# Mutating an antibody against ribosome-binding factor A

The target is ribosome-binding factor A from Myxococcota.

Target sequence: MADVKRSTRVAESLREELASLVSLELGDPRLVGVIIARVDLTDDLRFAKIYIRIMQTTVTEEDQKRALEGLARASGFLRREVTTRLSLRAAPELRFLYDAGQDARQRVEELLHEIDTDQKKKK

Starting antibody Fv, numbered sequentially along each chain: VH: DVQLKQSGPGLVQPSQSLSITCTVSGFLNDKFLLHWVRQSPGKGLEWLGVILGRDRTYYNAAFISRLTISKDNSKSQVFFKMNSLQANDTGIYYCGRWDLDDIHMYWGQGTSVTVSS VL: DIQMTQTTSSLSASLGDRVTISCRASQDIYELLNWYQQKPDGTVKLLIYYADELASGVPSRFSGSGSGTDYSLTISNLEQEDIATYFCQQVFKKQNTFGGGTKLEIK

Structure prediction before any mutation:
Amino acid sequence: MADVKRSTRVAESLREELASLVSLELGDPRLVGVIIARVDLTDDLRFAKIYIRIMQTTVTEEDQKRALEGLARASGFLRREVTTRLSLRAAPELRFLYDAGQDARQRVEELLHEIDTDQKKKK
Amino acid sequence: DVQLKQSGPGLVQPSQSLSITCTVSGFLNDKFLLHWVRQSPGKGLEWLGVILGRDRTYYNAAFISRLTISKDNSKSQVFFKMNSLQANDTGIYYCGRWDLDDIHMYWGQGTSVTVSS
Amino acid sequence: DIQMTQTTSSLSASLGDRVTISCRASQDIYELLNWYQQKPDGTVKLLIYYADELASGVPSRFSGSGSGTDYSLTISNLEQEDIATYFCQQVFKKQNTFGGGTKLEIK
Repeated sequence: MADVKRSTRVAESLREELASLVSLELGDPRLVGVIIARVDLTDDLRFAKIYIRIMQTTVTEEDQKRALEGLARASGFLRREVTTRLSLRAAPELRFLYDAGQDARQRVEELLHEIDTDQKKKK
Repeated sequence: DVQLKQSGPGLVQPSQSLSITCTVSGFLNDKFLLHWVRQSPGKGLEWLGVILGRDRTYYNAAFISRLTISKDNSKSQVFFKMNSLQANDTGIYYCGRWDLDDIHMYWGQGTSVTVSS
Repeated sequence: DIQMTQTTSSLSASLGDRVTISCRASQDIYELLNWYQQKPDGTVKLLIYYADELASGVPSRFSGSGSGTDYSLTISNLEQEDIATYFCQQVFKKQNTFGGGTKLEIK
């Protein structure tokens, strides 16, 4: 297969749009510092697992629960916006999960530059 | 019980800078969001910006060119500095701490600021 | 920016009354709305977050409701200490905006 699957391409676009919405547009204090680390999207594009991290020195289970609750409350908006921005026929269901693996630490460091760039563009 | 105490001058001349220090009871960590809000007769309540852990800041776009928020965790202090004040900057300036653990917002007593002509 | 409108700027009621204060957003804010109480001495505290969640330490006679663009704060069994100005705030967008406030007075 010479090209990336459609679901994989859409998943990366979804990650980028969710990251932009969470870091630049949403004002809920529970979402400050939340990083969209990875998206797993089904081949039919109807269900997405959204893995998050929190940019914070120490992250407890209570911190994880709080961030996930904030995302759940915003999920209707997030589904609507990503559907519109990506021109999807139907909104995927979004399930937010905390990314607890060793790879998550490396991914957070790689994404820090992206967030700093977005904040600098606003200045 | 969380308390925020504000200090700073009440009278500022046009084009001068405003500096306010907000002292928070206890210590500061990554779980507290420190906001600044002002209240003016013409515009009501306006959110000005926030500082959080690792000194990341977000500002209201209308103020970003002249506003700096910083903090010193060892002193439990948050600093507000706004440059180039004009008459329409007259108002009451509040600091606020949003606690992620307790889901509560604690407000300082406010600092009344008058920009004289 | 999202405009938050509290059309009633001042409201008078009697002790024991049930009072409702309205807040309207210029667009859907997905229930991401807070209510604050500002006492006459200028002190401010959070009453309700996310449209209907009661903040810690706030009496149960306060409640919030609404969805879409239309929200309300209700005070049942009004007490003297409830003399204050009440503000709504949307926290949907980074540029948080406040309503103009509703001043509550006792007859």

Every structure and outcome here comes from computational prediction, and none has been measured.

## Design 1

Heavy K31T and light K93D replace lysines that form salt bridges with target D63 and E25, respectively. Predicted binding is much weaker, so the starting antibody remains the current lead. The model cannot place the variant reliably, leaving its contacts unknown. Charge is a plausible cause, since both bridges become impossible and an aspartate could repel E25, but the mutations cannot be judged separately.

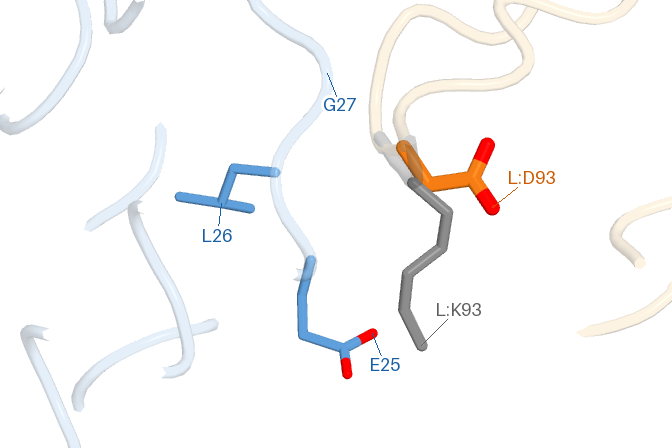
Light K93D near target E25, L26 and G27, with the old side chain gray, the new one orange and target residues blue. These views use one predicted model apiece and draw its polar contacts as dashes; the text follows the consensus of the predictions, so the two can differ.

## Design 2

Light L32N replaces a CDR-L1 leucine resting against target R73, and light N96R replaces a CDR-L3 asparagine that grazes target G27. The pair is predicted to stabilize the complex greatly, and this becomes the current lead.

Light R96 hydrogen-bonds to the G27 backbone, while light N32 only brushes target D28 and R30. Heavy D30 loses its hold on target Q56 and the T57 backbone. Arginine's reach may anchor the target loop, and asparagine may suit its charged surroundings better than leucine, though neither is tested alone.

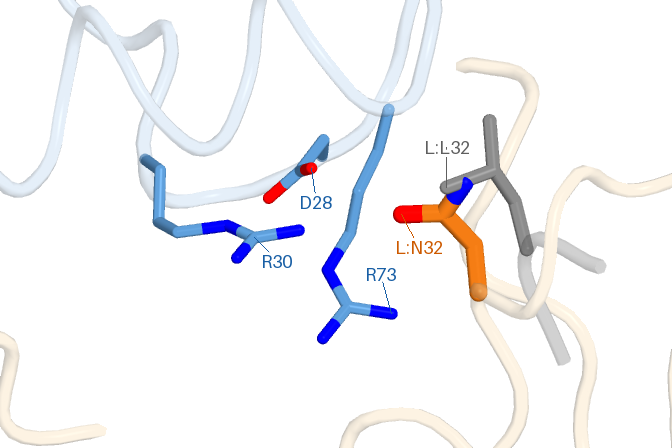
Light L32N beside target D28, R30 and R73.

## Design 3

Heavy D30E lengthens a CDR-H1 residue that now lacks any stable contact, and heavy L52D changes a CDR-H2 residue at the edge of target V32. Together they are expected to enhance affinity, and both enter the current lead.

Heavy E30 lies against target Q56 and T57, hydrogen-bonding to the side chain and backbone of T57. Heavy D52 stays marginal, and light Y50 gains a hydrogen bond to target D28. Glutamate's extra reach is an appealing explanation, although the credit belongs to the pair.

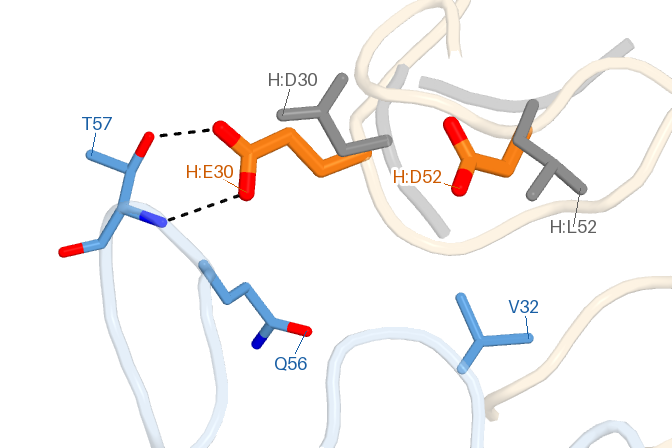
Heavy D30E and L52D with target V32, Q56 and T57.

## Design 4

Light V91I enlarges a CDR-L3 residue whose backbone hydrogen-bonds to that of target D28. By the model, this variant is more likely to bind, and it takes over as the current lead.

The backbone bond survives, and isoleucine now reaches target P29. Nearby, light Y50 settles against D28 but loses a hydrogen bond to target R30. The added carbon probably fills space beside the nonpolar proline ring.

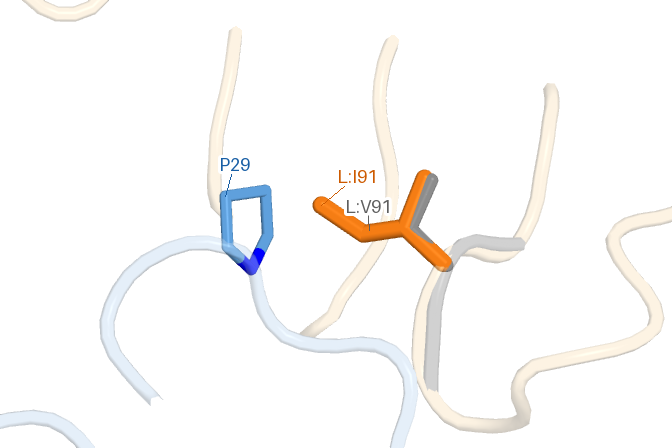
Light V91I next to target P29.

## Design 5

Light F92M replaces a ring touching target L26 and F77, at a position backbone-bonded to target G27. Light K93F replaces the lysine that contacts F77 and pairs with target E25. Predicted binding is essentially unchanged, and neither mutation is kept.

Methionine preserves the contacts of light 92, while light F93 gives up the salt bridge and leans on L26 and F77. Nonpolar contact may compensate for the lost charge pair.

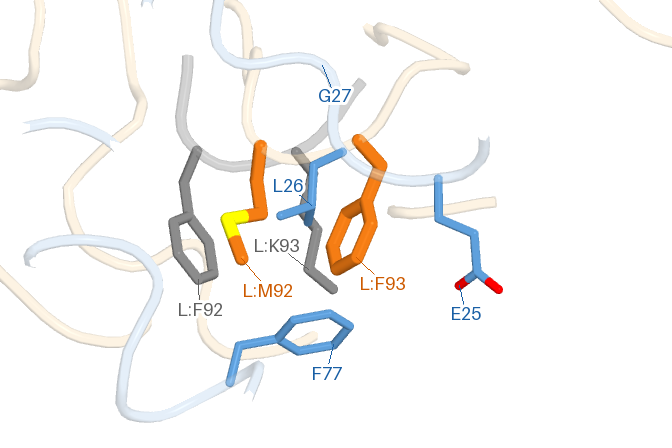
Light F92M and K93F with target E25, L26, G27 and F77.

## Design 6

Light Y50K replaces the CDR-L2 tyrosine that lies against target D28 and R30 and hydrogen-bonds to D28. It is predicted to destabilize the complex severely and is dropped.

The lysine forms a salt bridge with D28 but also approaches the positive target R73. Light E31 loses its bridge to R73, and light I91 loses target P29. Despite some new contacts from light Y49 and E53, lysine seems a poor substitute for a flat, neutral ring among these arginines.

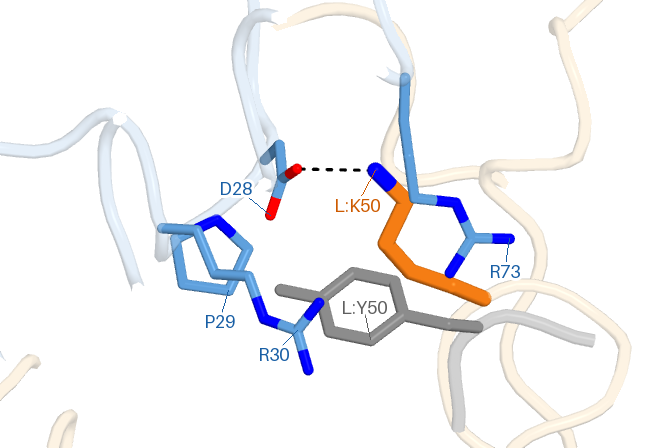
Light Y50K among target D28, P29, R30 and R73.

## Design 7

Light K94V shortens a CDR-L3 lysine that hydrogen-bonds to the backbones of target S23 and L26, touches L24 and E25, and shares a backbone-to-backbone bond with E25. Expected affinity holds steady, as does the current lead.

Valine retains only the E25 contact and backbone bond. The lysine's other bonds apparently add little, perhaps because water satisfies those groups equally well.

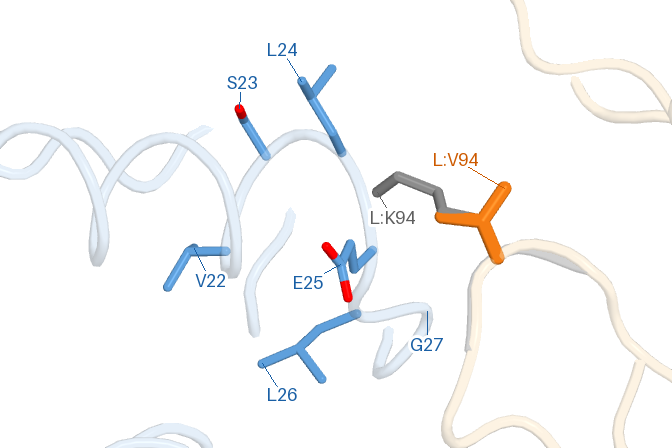
Light K94V along target residues V22 through G27.

## Design 8

Heavy K31Y replaces the lysine touching target Q56 and bridging to D63. Heavy L100Y replaces a CDR-H3 leucine that touches target P29 and bonds through its backbone to R66. The model finds this design far less likely to bind, and it is set aside.

Heavy Y31 keeps Q56 but loses the bridge. Heavy Y100 spreads across target P29, R30, V32 and R66, exchanging its bond to R66 for one to the P29 backbone. Light E31 also loses its bridge to target R73. The broader contact may not repay the lost charge pairs, though either mutation could be responsible.

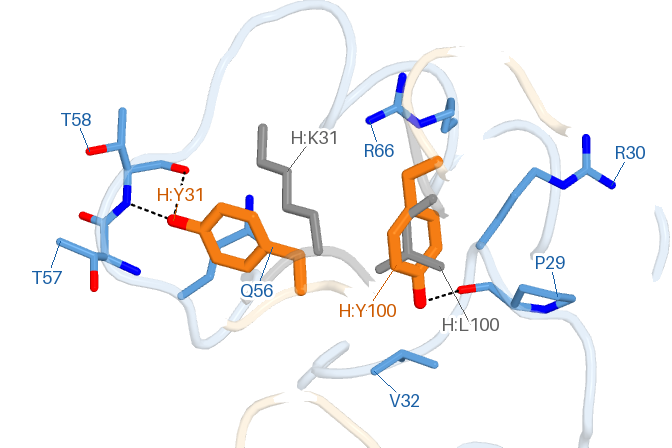
Heavy L100Y and K31Y with target P29, R30, V32, Q56, T57, T58 and R66.

## Design 9

Light Y50F removes the hydroxyl from the tyrosine bonded to target D28. Light F92P replaces the residue that touches target L26 and F77 and is backbone-bonded to G27. The combination is expected to reduce affinity sharply, so the current lead stands.

No dependable structure of the complex emerges. Proline lacks an amide hydrogen and restricts backbone shape, so it could disrupt the pairing with G27, but this design alone cannot assign the loss.

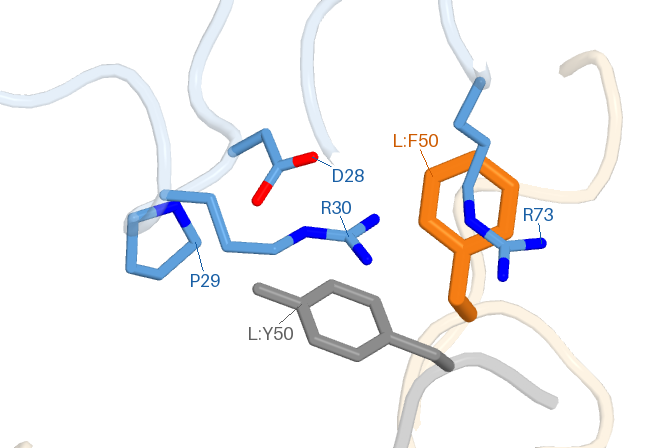
Light Y50F with target D28, P29, R30 and R73, the variant laid onto the earlier design's pose.

## Design 10

Light N32D adds a negative charge to a residue in faint contact with target D28, R30 and R73. The predicted stability of the complex hardly moves, and asparagine stays.

Aspartate forms a salt bridge with R30 while pressing against the negative D28. Attraction and repulsion probably cancel.

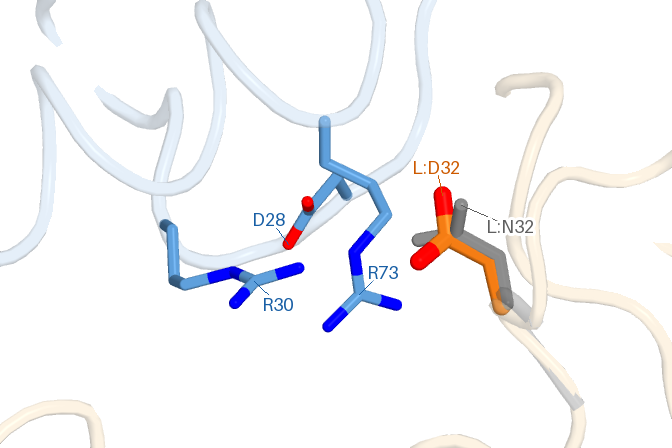
Light N32D with target D28, R30 and R73, the old binder laid onto the new pose.

## Design 11

Heavy Y58F alters a CDR-H2 residue that skims target S23, and light K94I replaces the lysine running along target S23 to L26. Binding is predicted to be about as strong as before, and neither is adopted.

Heavy F58 remains peripheral. Light I94 touches target L24 and E25 and keeps the backbone bond to E25. As with valine, the main chain seems to be what counts here.

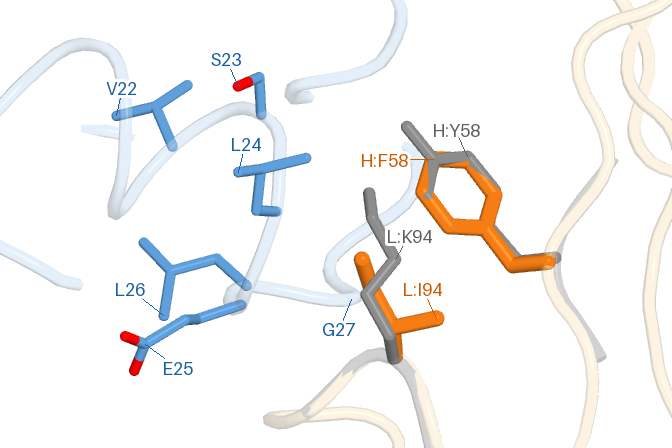
Light K94I and heavy Y58F with target residues V22 through G27.

## Design 12

Light Y30R replaces a CDR-L1 ring resting on target F77, and light K93R changes the lysine contacting target E25 and F77. Predicted binding is far weaker, leaving the current lead in place.

Light R93 keeps both contacts and the salt bridge. Light R30 leaves F77 and hydrogen-bonds with target R73. Bringing two arginines together may be costly, but the contacts do not clearly explain so large a loss.

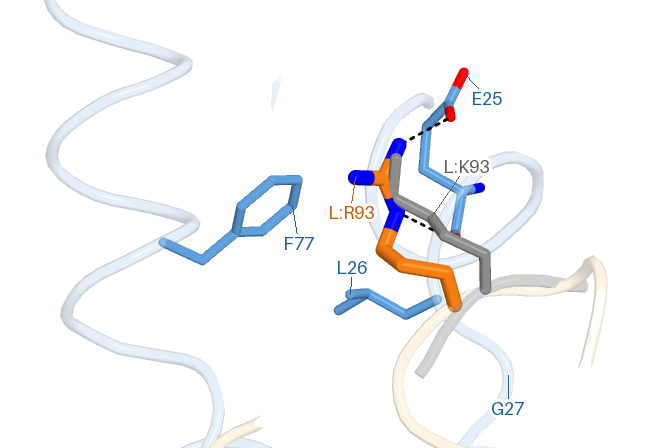
Light K93R with target E25, L26, G27 and F77.

## Design 13

Light Y30V shrinks the residue on target F77, while light I91Q puts a polar side chain at the position touching target P29 and backbone-bonded to D28. The model rates binding about equally likely, and the current lead is retained.

Light V30 loses F77 and only grazes target R73, suggesting that the ring is dispensable. Light Q91 preserves both interactions, so reaching P29 may matter more than being strictly nonpolar.

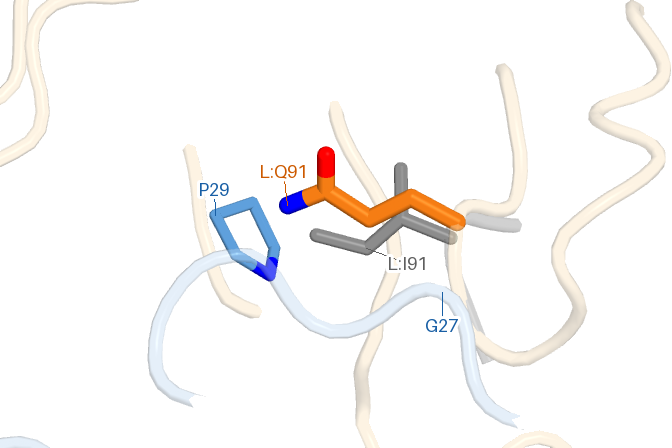
Light I91Q beside target G27 and P29.

## Design 14

Heavy I103Y enlarges a CDR-H3 residue with no persistent contact, and light Y50F again removes the hydroxyl bonded to target D28. No appreciable change in affinity is expected, and neither mutation is carried forward.

Heavy Y103 reaches target R30 and R66, while light F50 lies against target P29 and R30. Unless heavy Y103 masks a loss, the ring at light 50 matters more than its hydroxyl, which makes proline the likelier cause in design 9.

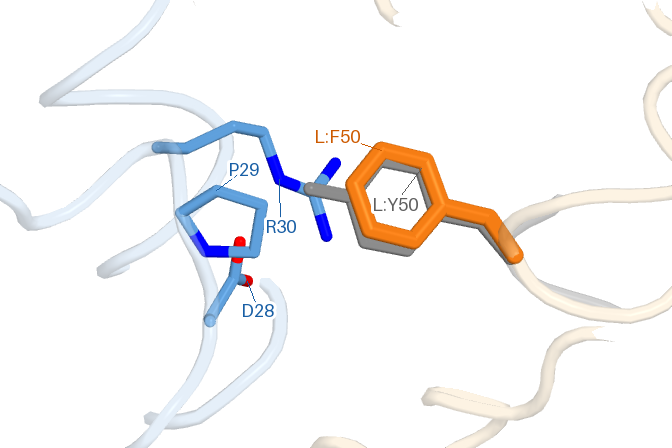
Light Y50F with target D28, P29 and R30.

## Design 15

Heavy K31Q neutralizes the lysine that touches target Q56 and pairs with D63, and light Y30K replaces the ring on target F77. These mutations are predicted to destabilize the complex markedly and are discarded.

Both new residues make only glancing contact, and heavy L100 loses its bond to target R66. Losing the D63 bridge and adding positive charge near target R73 both fit earlier results, so either could contribute.

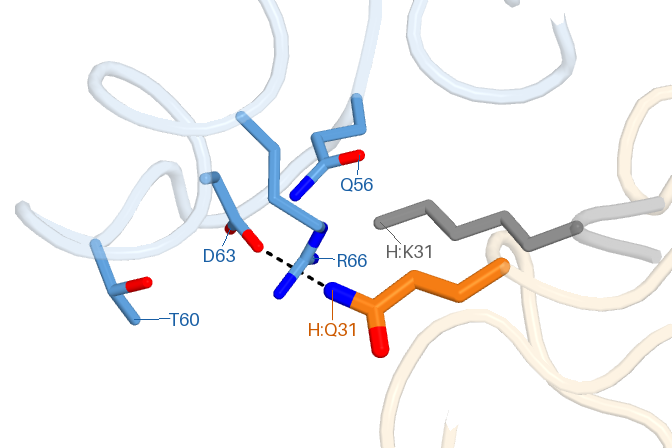
Heavy K31Q with target Q56, T60, D63 and R66.

## What the target wants

The best design overall is design 4, carrying heavy D30E and L52D with light L32N, V91I and N96R. Its modelled interface is confident, and its predicted binding is much stronger than that of the starting antibody.

Final sequence: VH: DVQLKQSGPGLVQPSQSLSITCTVSGFLNEKFLLHWVRQSPGKGLEWLGVIDGRDRTYYNAAFISRLTISKDNSKSQVFFKMNSLQANDTGIYYCGRWDLDDIHMYWGQGTSVTVSS VL: DIQMTQTTSSLSASLGDRVTISCRASQDIYENLNWYQQKPDGTVKLLIYYADELASGVPSRFSGSGSGTDYSLTISNLEQEDIATYFCQQIFKKQRTFGGGTKLEIK

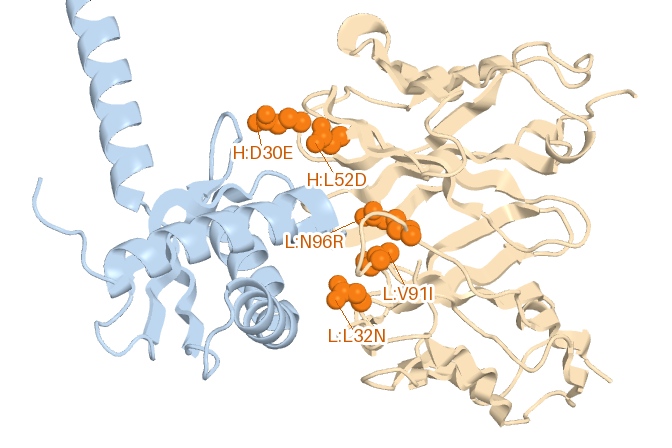
The final complex, with the target pale blue, the binder pale orange and side chains that differ from the start as orange spheres.

The predictions favor a light CDR-L3 whose backbone at 91, 92 and 94 pairs with the target's E25 to D28 stretch. They favor a side chain long enough to reach target P29 at light 91, a bulky nonpolar one at light 92, and an aromatic ring at light 50. Arginine at light 96 together with a small polar residue at light 32 is preferred, while light 94 tolerates nonpolar replacements.

On the heavy chain, they favor glutamate at 30 for target T57 and lysine at 31 for target D63. Heavy L33, W98 and L100 cover target P29, and heavy D101 and light E31 pair with target R66 and R73, though these contributions are not tested individually.

The clearest thing to avoid is lysine at light 50. Positive charge at light 30, proline at light 92, aspartate at light 93 and any replacement of heavy K31 also accompany large predicted losses, but always alongside a second mutation, so those warnings are less certain.